The target is UPF0237 protein A2W80_04365, from bacteria.

Target sequence: MNNNKEQVVITVLGANKPGILAGITRTIADSNVNVEDVSQKIMQDLFALMMMTDFSSANCSFEDFQSRMQAMGDQLQVKVFIQHEDVFRYQHRL

Starting binder sequence: DSFFAELIRLFFSSNDPKGRFLGMLFEDVMEEILEDYEEGEEESPEELERLMELLAEVYSDYFEKLKQ

Backbone model:
């Protein structure tokens, strides 16, 4: 695996309301994580977001990042799913 | 058999490793949503389907970007 690229995918789902994106991206920026791509859809009262991020320059551990993001999701009352590329590789090999 | 199952197979059949990665992510998120729905019992099957469709659209949009 290239040390310059460590992908973490963030998925956010929940009731659509102001401030979701702002809270999510603030937490990402505070962790010094780079956003590489974004896909967002809104269906009336529902919000879904998928973000591809580069975790290589993060200022915290992946576990700390997960905790920060889950706390933000709780504050926003949305579901946040965080998946690391390495988990995919281990599961695929089994 | 279902639309969602076919979409997952499409992701896993991708020549791009990121496509197969999306397949695993989509499955994980779908499983969590289904677990929450079953525990809640308050939500209609119609509302669950809307959530799953929205999620599928988000992942499909990114998958299309990977092809280009």

Every structure and every effect on binding described here is a computational prediction rather than a measurement.

## Mutant 1

What does L25F/R50K/E57D/Y62R do to the starting binder?

Prediction: Affinity is lower, and no reliable bound structure emerges. In the starting design, binder Arg50 in helix 3 forms a salt bridge with target Asp45, while binder Tyr62 lies against target Asp37, Met50 and Met52. Lysine has less reach than arginine, and a charge at 62 may suit the methionines poorly, but any of the swaps could be responsible. The starting design remains the best so far.

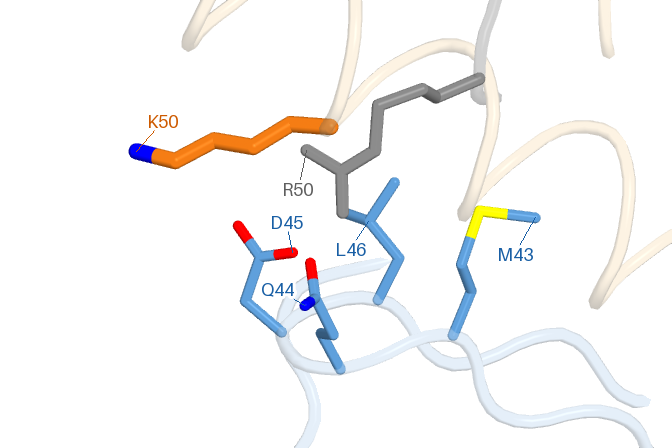
R50K is overlaid on the starting pose near target Met43, Gln44, Asp45 and Leu46, with the old side chain gray, the new one orange and target residues blue. Here and below, any dashes link polar atoms that lie close in one sampled model; the text follows the consensus of the predictions, so the two can differ.

## Mutant 2

How does D16N/M24R/L25A/L54G compare with the best design so far?

Prediction: The loss is large, and the binding mode is uncertain. Binder Leu54 sits against a stretch of the target that includes Met43, Leu46 and Ala48. Glycine leaves no side chain there and tends to destabilize helices. M24R also puts a charge where the binder meets target Phe88.

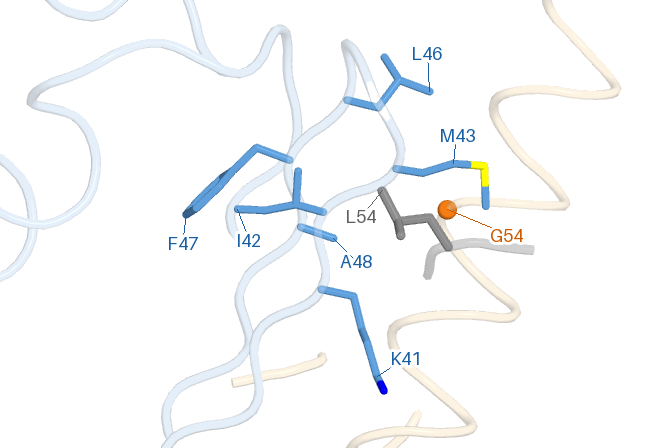
L54G is overlaid on the earlier pose beside target Lys41, Met43, Leu46 and Ala48.

## Mutant 3

What happens with K18N/L25S, both in helix 2?

Prediction: Affinity falls sharply, with no dependable model of the complex. Binder Lys18 only grazes target Gln7, whereas binder Leu25 rests on target Val9 and Gln83. Serine is the likelier cause, since it places a polar group beside valine and favors helices less than leucine does.

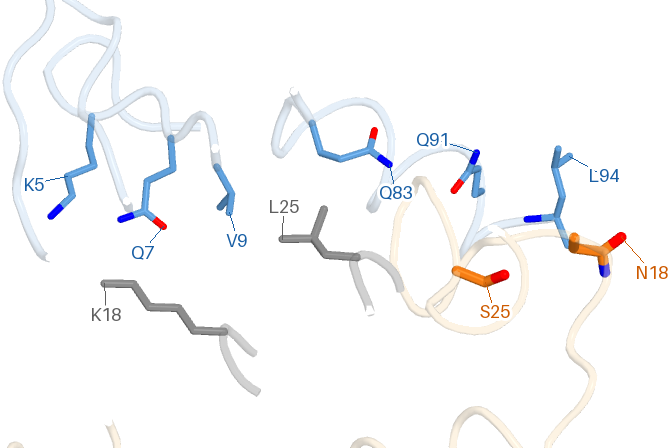
L25S and K18N are overlaid on the earlier pose near target Gln7, Val9 and Gln83.

## Mutant 4

What is the effect of D36V/L54R/D61S?

Prediction: Affinity is much lower, and the binder finds no convincing position. Binder Asp36 and Asp61 form salt bridges with target Lys79 and Lys41, respectively, which neutral replacements cannot keep. Arginine at 54 may add to the problem by bringing positive charge near Lys41 and the nonpolar side chains around it.

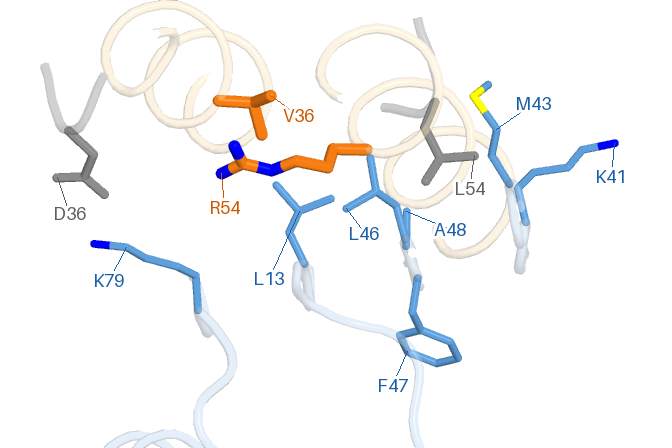
L54R and D36V are overlaid on the earlier pose near target Lys41, Leu46 and Lys79.

## Mutant 5

How does the binder respond to L22E/M24P/L51F/L54M?

Prediction: There is a large loss, and the bound arrangement is unresolved. Binder Leu22 and Met24 touch target Met50 and Phe88, respectively. Glutamate brings charge to a nonpolar contact, and proline probably disrupts helix 2. Either could mask whatever the milder swaps at 51 and 54 do beside target Leu46.

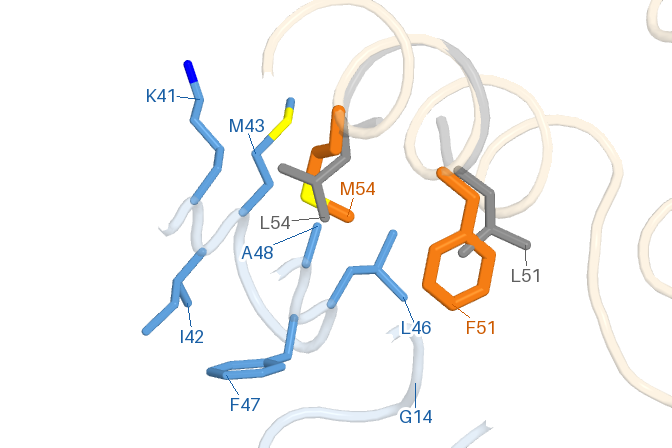
L54M and L51F are shown near target Met43, Leu46 and Ala48.

## Mutant 6

Where does D36E/L54I/Y59E leave affinity?

Prediction: It ends up far lower, without a trustworthy complex. Binder Tyr59 in helix 3 hydrogen-bonds to target Thr11 and lies against target Met50. Glutamate would replace that ring with a charge that is costly to bury. The other swaps are conservative, though they may contribute.

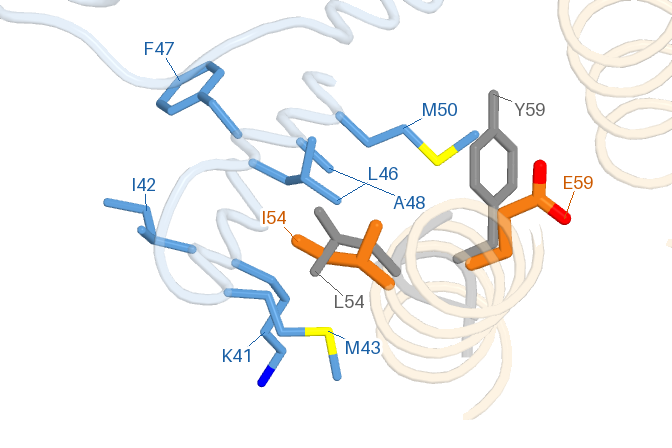
L54I and Y59E are shown near target Leu46, Ala48 and Met50.

## Mutant 7

What comes of F21S/I33K/L51I?

Prediction: The loss is steep, and no clear binding mode remains. Binder Phe21 in helix 2 lies against target His84, Glu85 and Phe88, a surface serine is too small to cover. I33K also places a charge against target Leu13, so the helix may lose its hold at both ends.

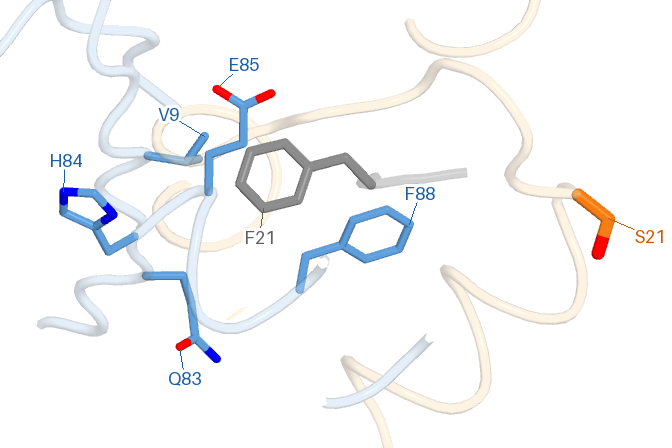
F21S is overlaid on the earlier pose near target Val9, His84, Glu85 and Phe88.

## Mutant 8

How does R20M/L51Y/Y59D fare?

Prediction: Affinity is again much lower, and the binder cannot be placed reliably. Binder Arg20 has no lasting contact, while binder Leu51 meets target Leu46, where a tyrosine hydroxyl may be unwelcome. As in mutant 6, an acid replaces binder Tyr59, which suggests that the ring beside target Thr11 and Met50 matters.

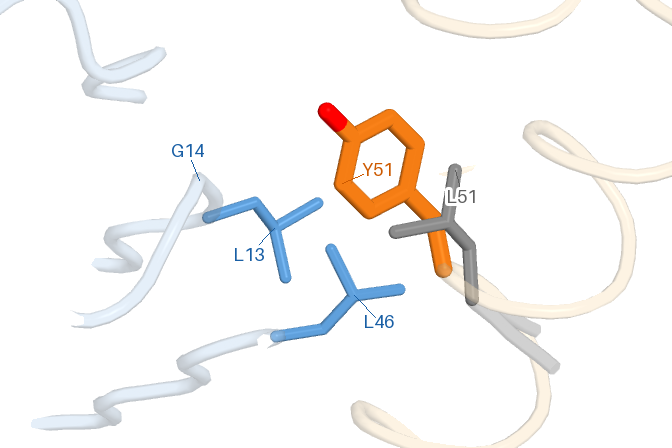
L51Y is shown near target Leu13, Gly14 and Leu46.

## Mutant 9

What does F21Y/L25A change?

Prediction: Affinity is higher. Binder Tyr21 hydrogen-bonds to the backbone of target Gln7, Gln83 and Glu85, and its ring now reaches target Val9 and Met52. Binder Ala25 gives up leucine's contact with Val9, touches target Phe88 and hydrogen-bonds through its backbone to Gln83.

The smaller residue may let the neighboring ring settle closer, although the two effects cannot be separated. L25A also appears in mutant 2, so it evidently need not cause a loss. Both swaps are carried forward in the new best design so far.

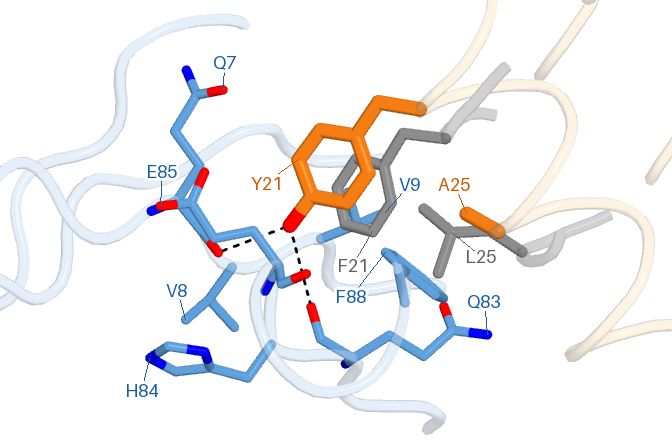
F21Y and L25A are shown among target Gln7, Val9, Gln83, Glu85 and Phe88.

## Mutant 10

What follows from adding A25E/E32H/E53R/Y59L?

Prediction: Affinity drops far below that of mutant 9, and the complex is poorly defined. Glutamate may crowd the space binder Ala25 occupies beside target Gln83 and Phe88. Leucine at 59 is nonpolar but cannot supply tyrosine's hydrogen bond to target Thr11. E32H also alters a contact with target Phe81.

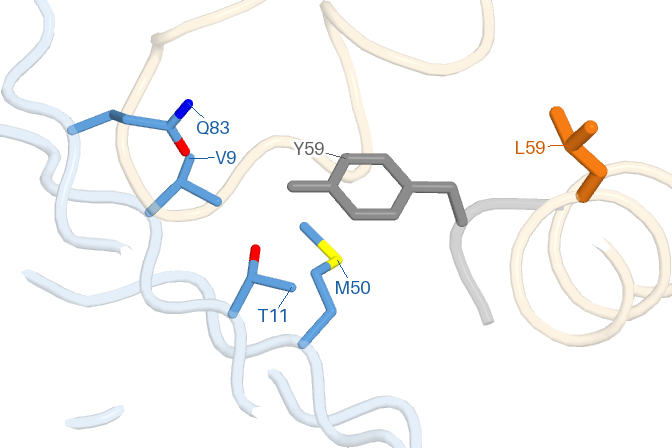
Y59L is overlaid on the earlier pose near target Val9, Thr11, Met50 and Gln83.

## Mutant 11

How does M24Y/R50K/L54F/E57R measure up?

Prediction: Affinity is lower. Binder Tyr24 gains a hydrogen bond to the backbone of target His92, and binder Phe54 touches the same residues as leucine did. However, binder Lys50 no longer reaches target Met43, and binder Arg57 loses glutamate's contact with target Lys41, perhaps through charge repulsion.

Binder Val58 also loses target Ser39, and binder Ile33 loses target Leu13. New contacts from binder Asp61 and Tyr62 apparently do not compensate.

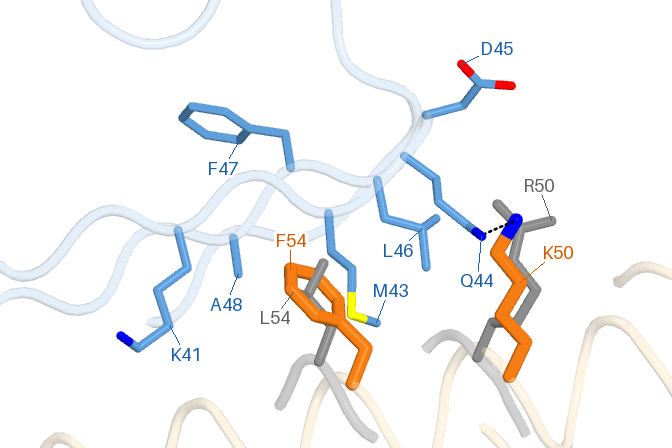
L54F and R50K are shown near target Lys41, Met43, Asp45 and Leu46.

## Mutant 12

What do the aspartates of A25D/E27D/E32D/E57D do?

Prediction: They bring a large loss, with no credible bound structure. Binder position 25 again receives a charge beside target Phe88. Shortening binder Glu32 and Glu57 may pull them away from target Phe81 and Lys41, respectively. Aspartate also supports helices less well than alanine or glutamate.

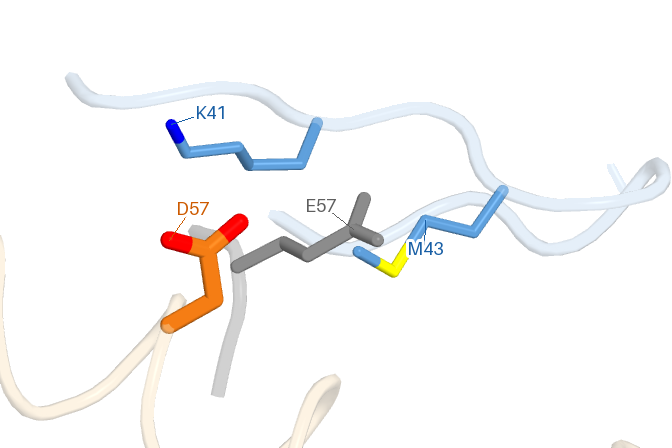
E57D is shown near target Lys41 and Met43.

## Mutant 13

What is the result of Y21F/K65R?

Prediction: Affinity is much lower, and the binder's placement is unreliable. Binder position 21 loses the hydroxyl that bonds to the target backbone. Binder Lys65 forms a salt bridge with target Asp37 and a hydrogen bond to the backbone of target Val38, which bulkier arginine may not reproduce. These contacts hardly explain so large a loss from such mild swaps.

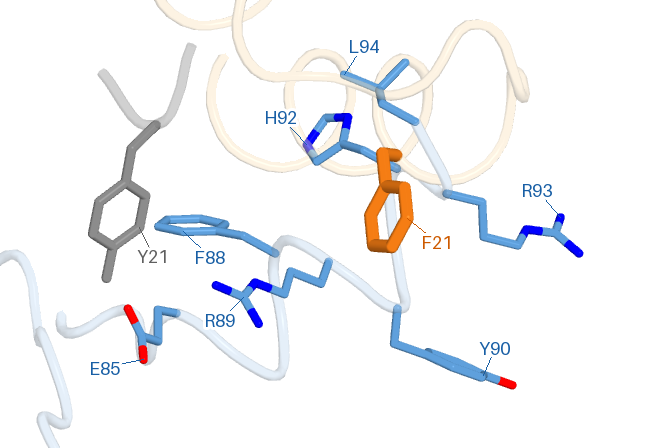
Y21F is overlaid on the earlier pose, with target Glu85, Phe88 and His92 among the residues drawn.

## Mutant 14

And what about Y21F/I33L/D61E?

Prediction: This combination gives a gain. Binder Phe21 lacks tyrosine's hydrogen bonds but still covers target Val9, Met52, Glu85 and Phe88, and also lies against Gln7 and His84. Binder Leu33 keeps target Leu13 and trades Phe81 for Lys79. Binder Glu61 exchanges the salt bridge with target Lys41 for a hydrogen bond to target Ser39, and binder Lys18 pairs with target Glu36.

The hydroxyl at 21 thus seems dispensable here, which casts suspicion on K65R in mutant 13. All three swaps are kept in the new best design so far.

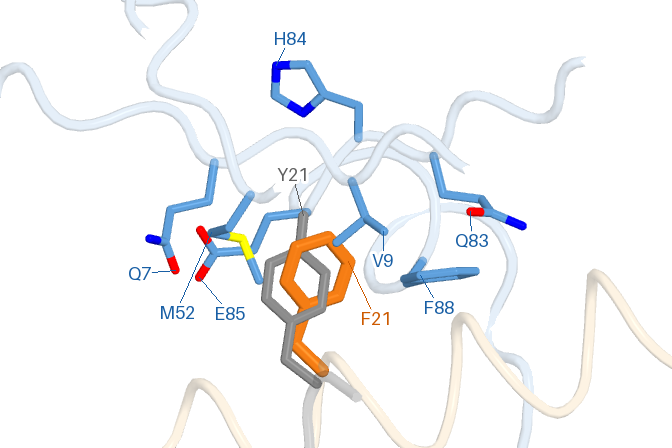
Y21F is shown among target Gln7, Val9, Met52, His84, Glu85 and Phe88.

## Mutant 15

What does I8L/L54G/K67M do to that design?

Prediction: The loss is large, and the binder shifts on the target. Binder positions 8 and 67 make no steady contact before or after, whereas Gly54 loses leucine's contacts with target Lys41, Met43, Leu46 and Ala48. Binder Lys18 and Val29 lose contacts too. Glycine is the likeliest cause, perhaps because it both empties this spot and loosens helix 3.

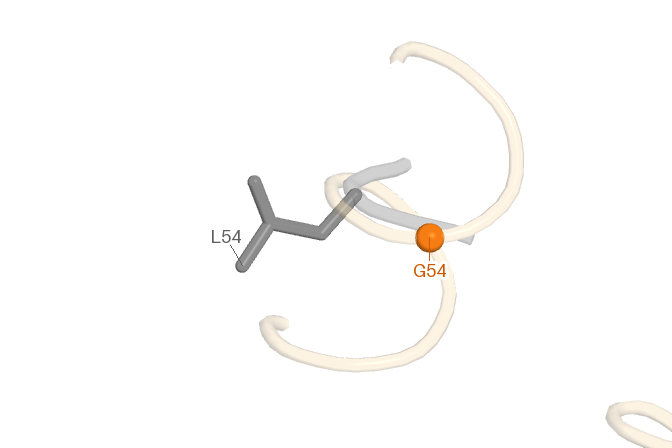
L54G is shown with the old binder overlaid on the new pose and no target residue close enough to draw.

## Mutant 16

How does K18R/D36G/L51F/L54A compare with mutant 14?

Prediction: Affinity is higher. Binder Ala54 touches only target Leu46, but binder Phe51 extends from Leu46 to target Leu13 and Lys79. The larger ring may make up for the smaller neighbor, and alanine, unlike glycine, supports the helix.

Binder Gly36 loses the salt bridge to target Lys79, which binder loop residues Glu41 and Glu42 take over. Binder Arg18 drops the pairing with target Glu36 and only brushes target Gln7. No single swap can be credited, and all four are kept.

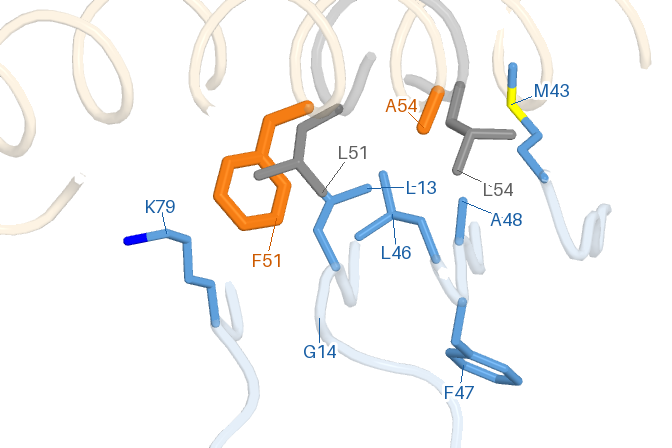
L54A and L51F are shown near target Leu13, Leu46 and Lys79.

## What the target favors

Mutant 16 is the best design overall, with predicted affinity far above the start and a confidently modelled interface. Its net swaps are K18R/L25A/I33L/D36G/L51F/L54A/D61E.

Final binder sequence: DSFFAELIRLFFSSNDPRGRFLGMAFEDVMEELLEGYEEGEEESPEELERFMEALAEVYSEYFEKLKQ

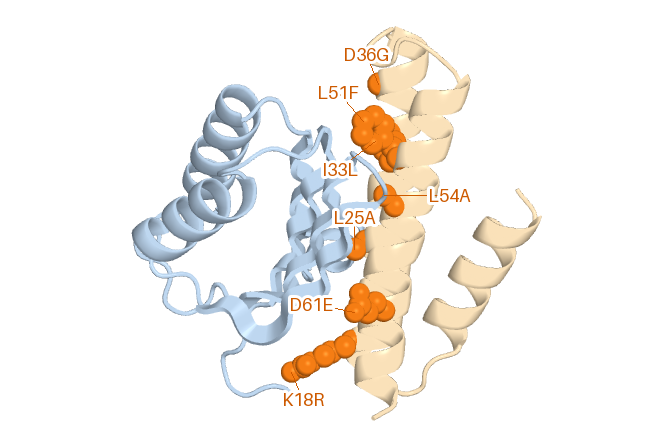
The final complex shows the target in pale blue and the binder in pale orange, with side chains that differ from the start as orange spheres.

The predictions favor two binder helices laid over the target's strands, though every lesson is inferred from combined swaps. On helix 2, they favor an aromatic ring at 21 against target Val9 and Met52, alanine at 25, and nonpolar residues at 29 and 33 against target Phe81 and Leu13.

On helix 3, they favor phenylalanine at 51 together with alanine at 54 near target Leu46, valine at 58 against target Ala48 and Met50, and tyrosines at 59 and 62 over Met50, with Tyr59 bonding to target Thr11. Around this core, the favored pairings are binder Glu41 and Glu42 with target Lys79, binder Arg50 with target Asp45, binder Glu61 with target Ser39, and binder Lys65 with the backbone of target Val38.

The predictions argue against serine at 21, serine or acids at 25, glycine at 54, replacing Tyr59, proline within helix 2, and charges on the nonpolar contacts.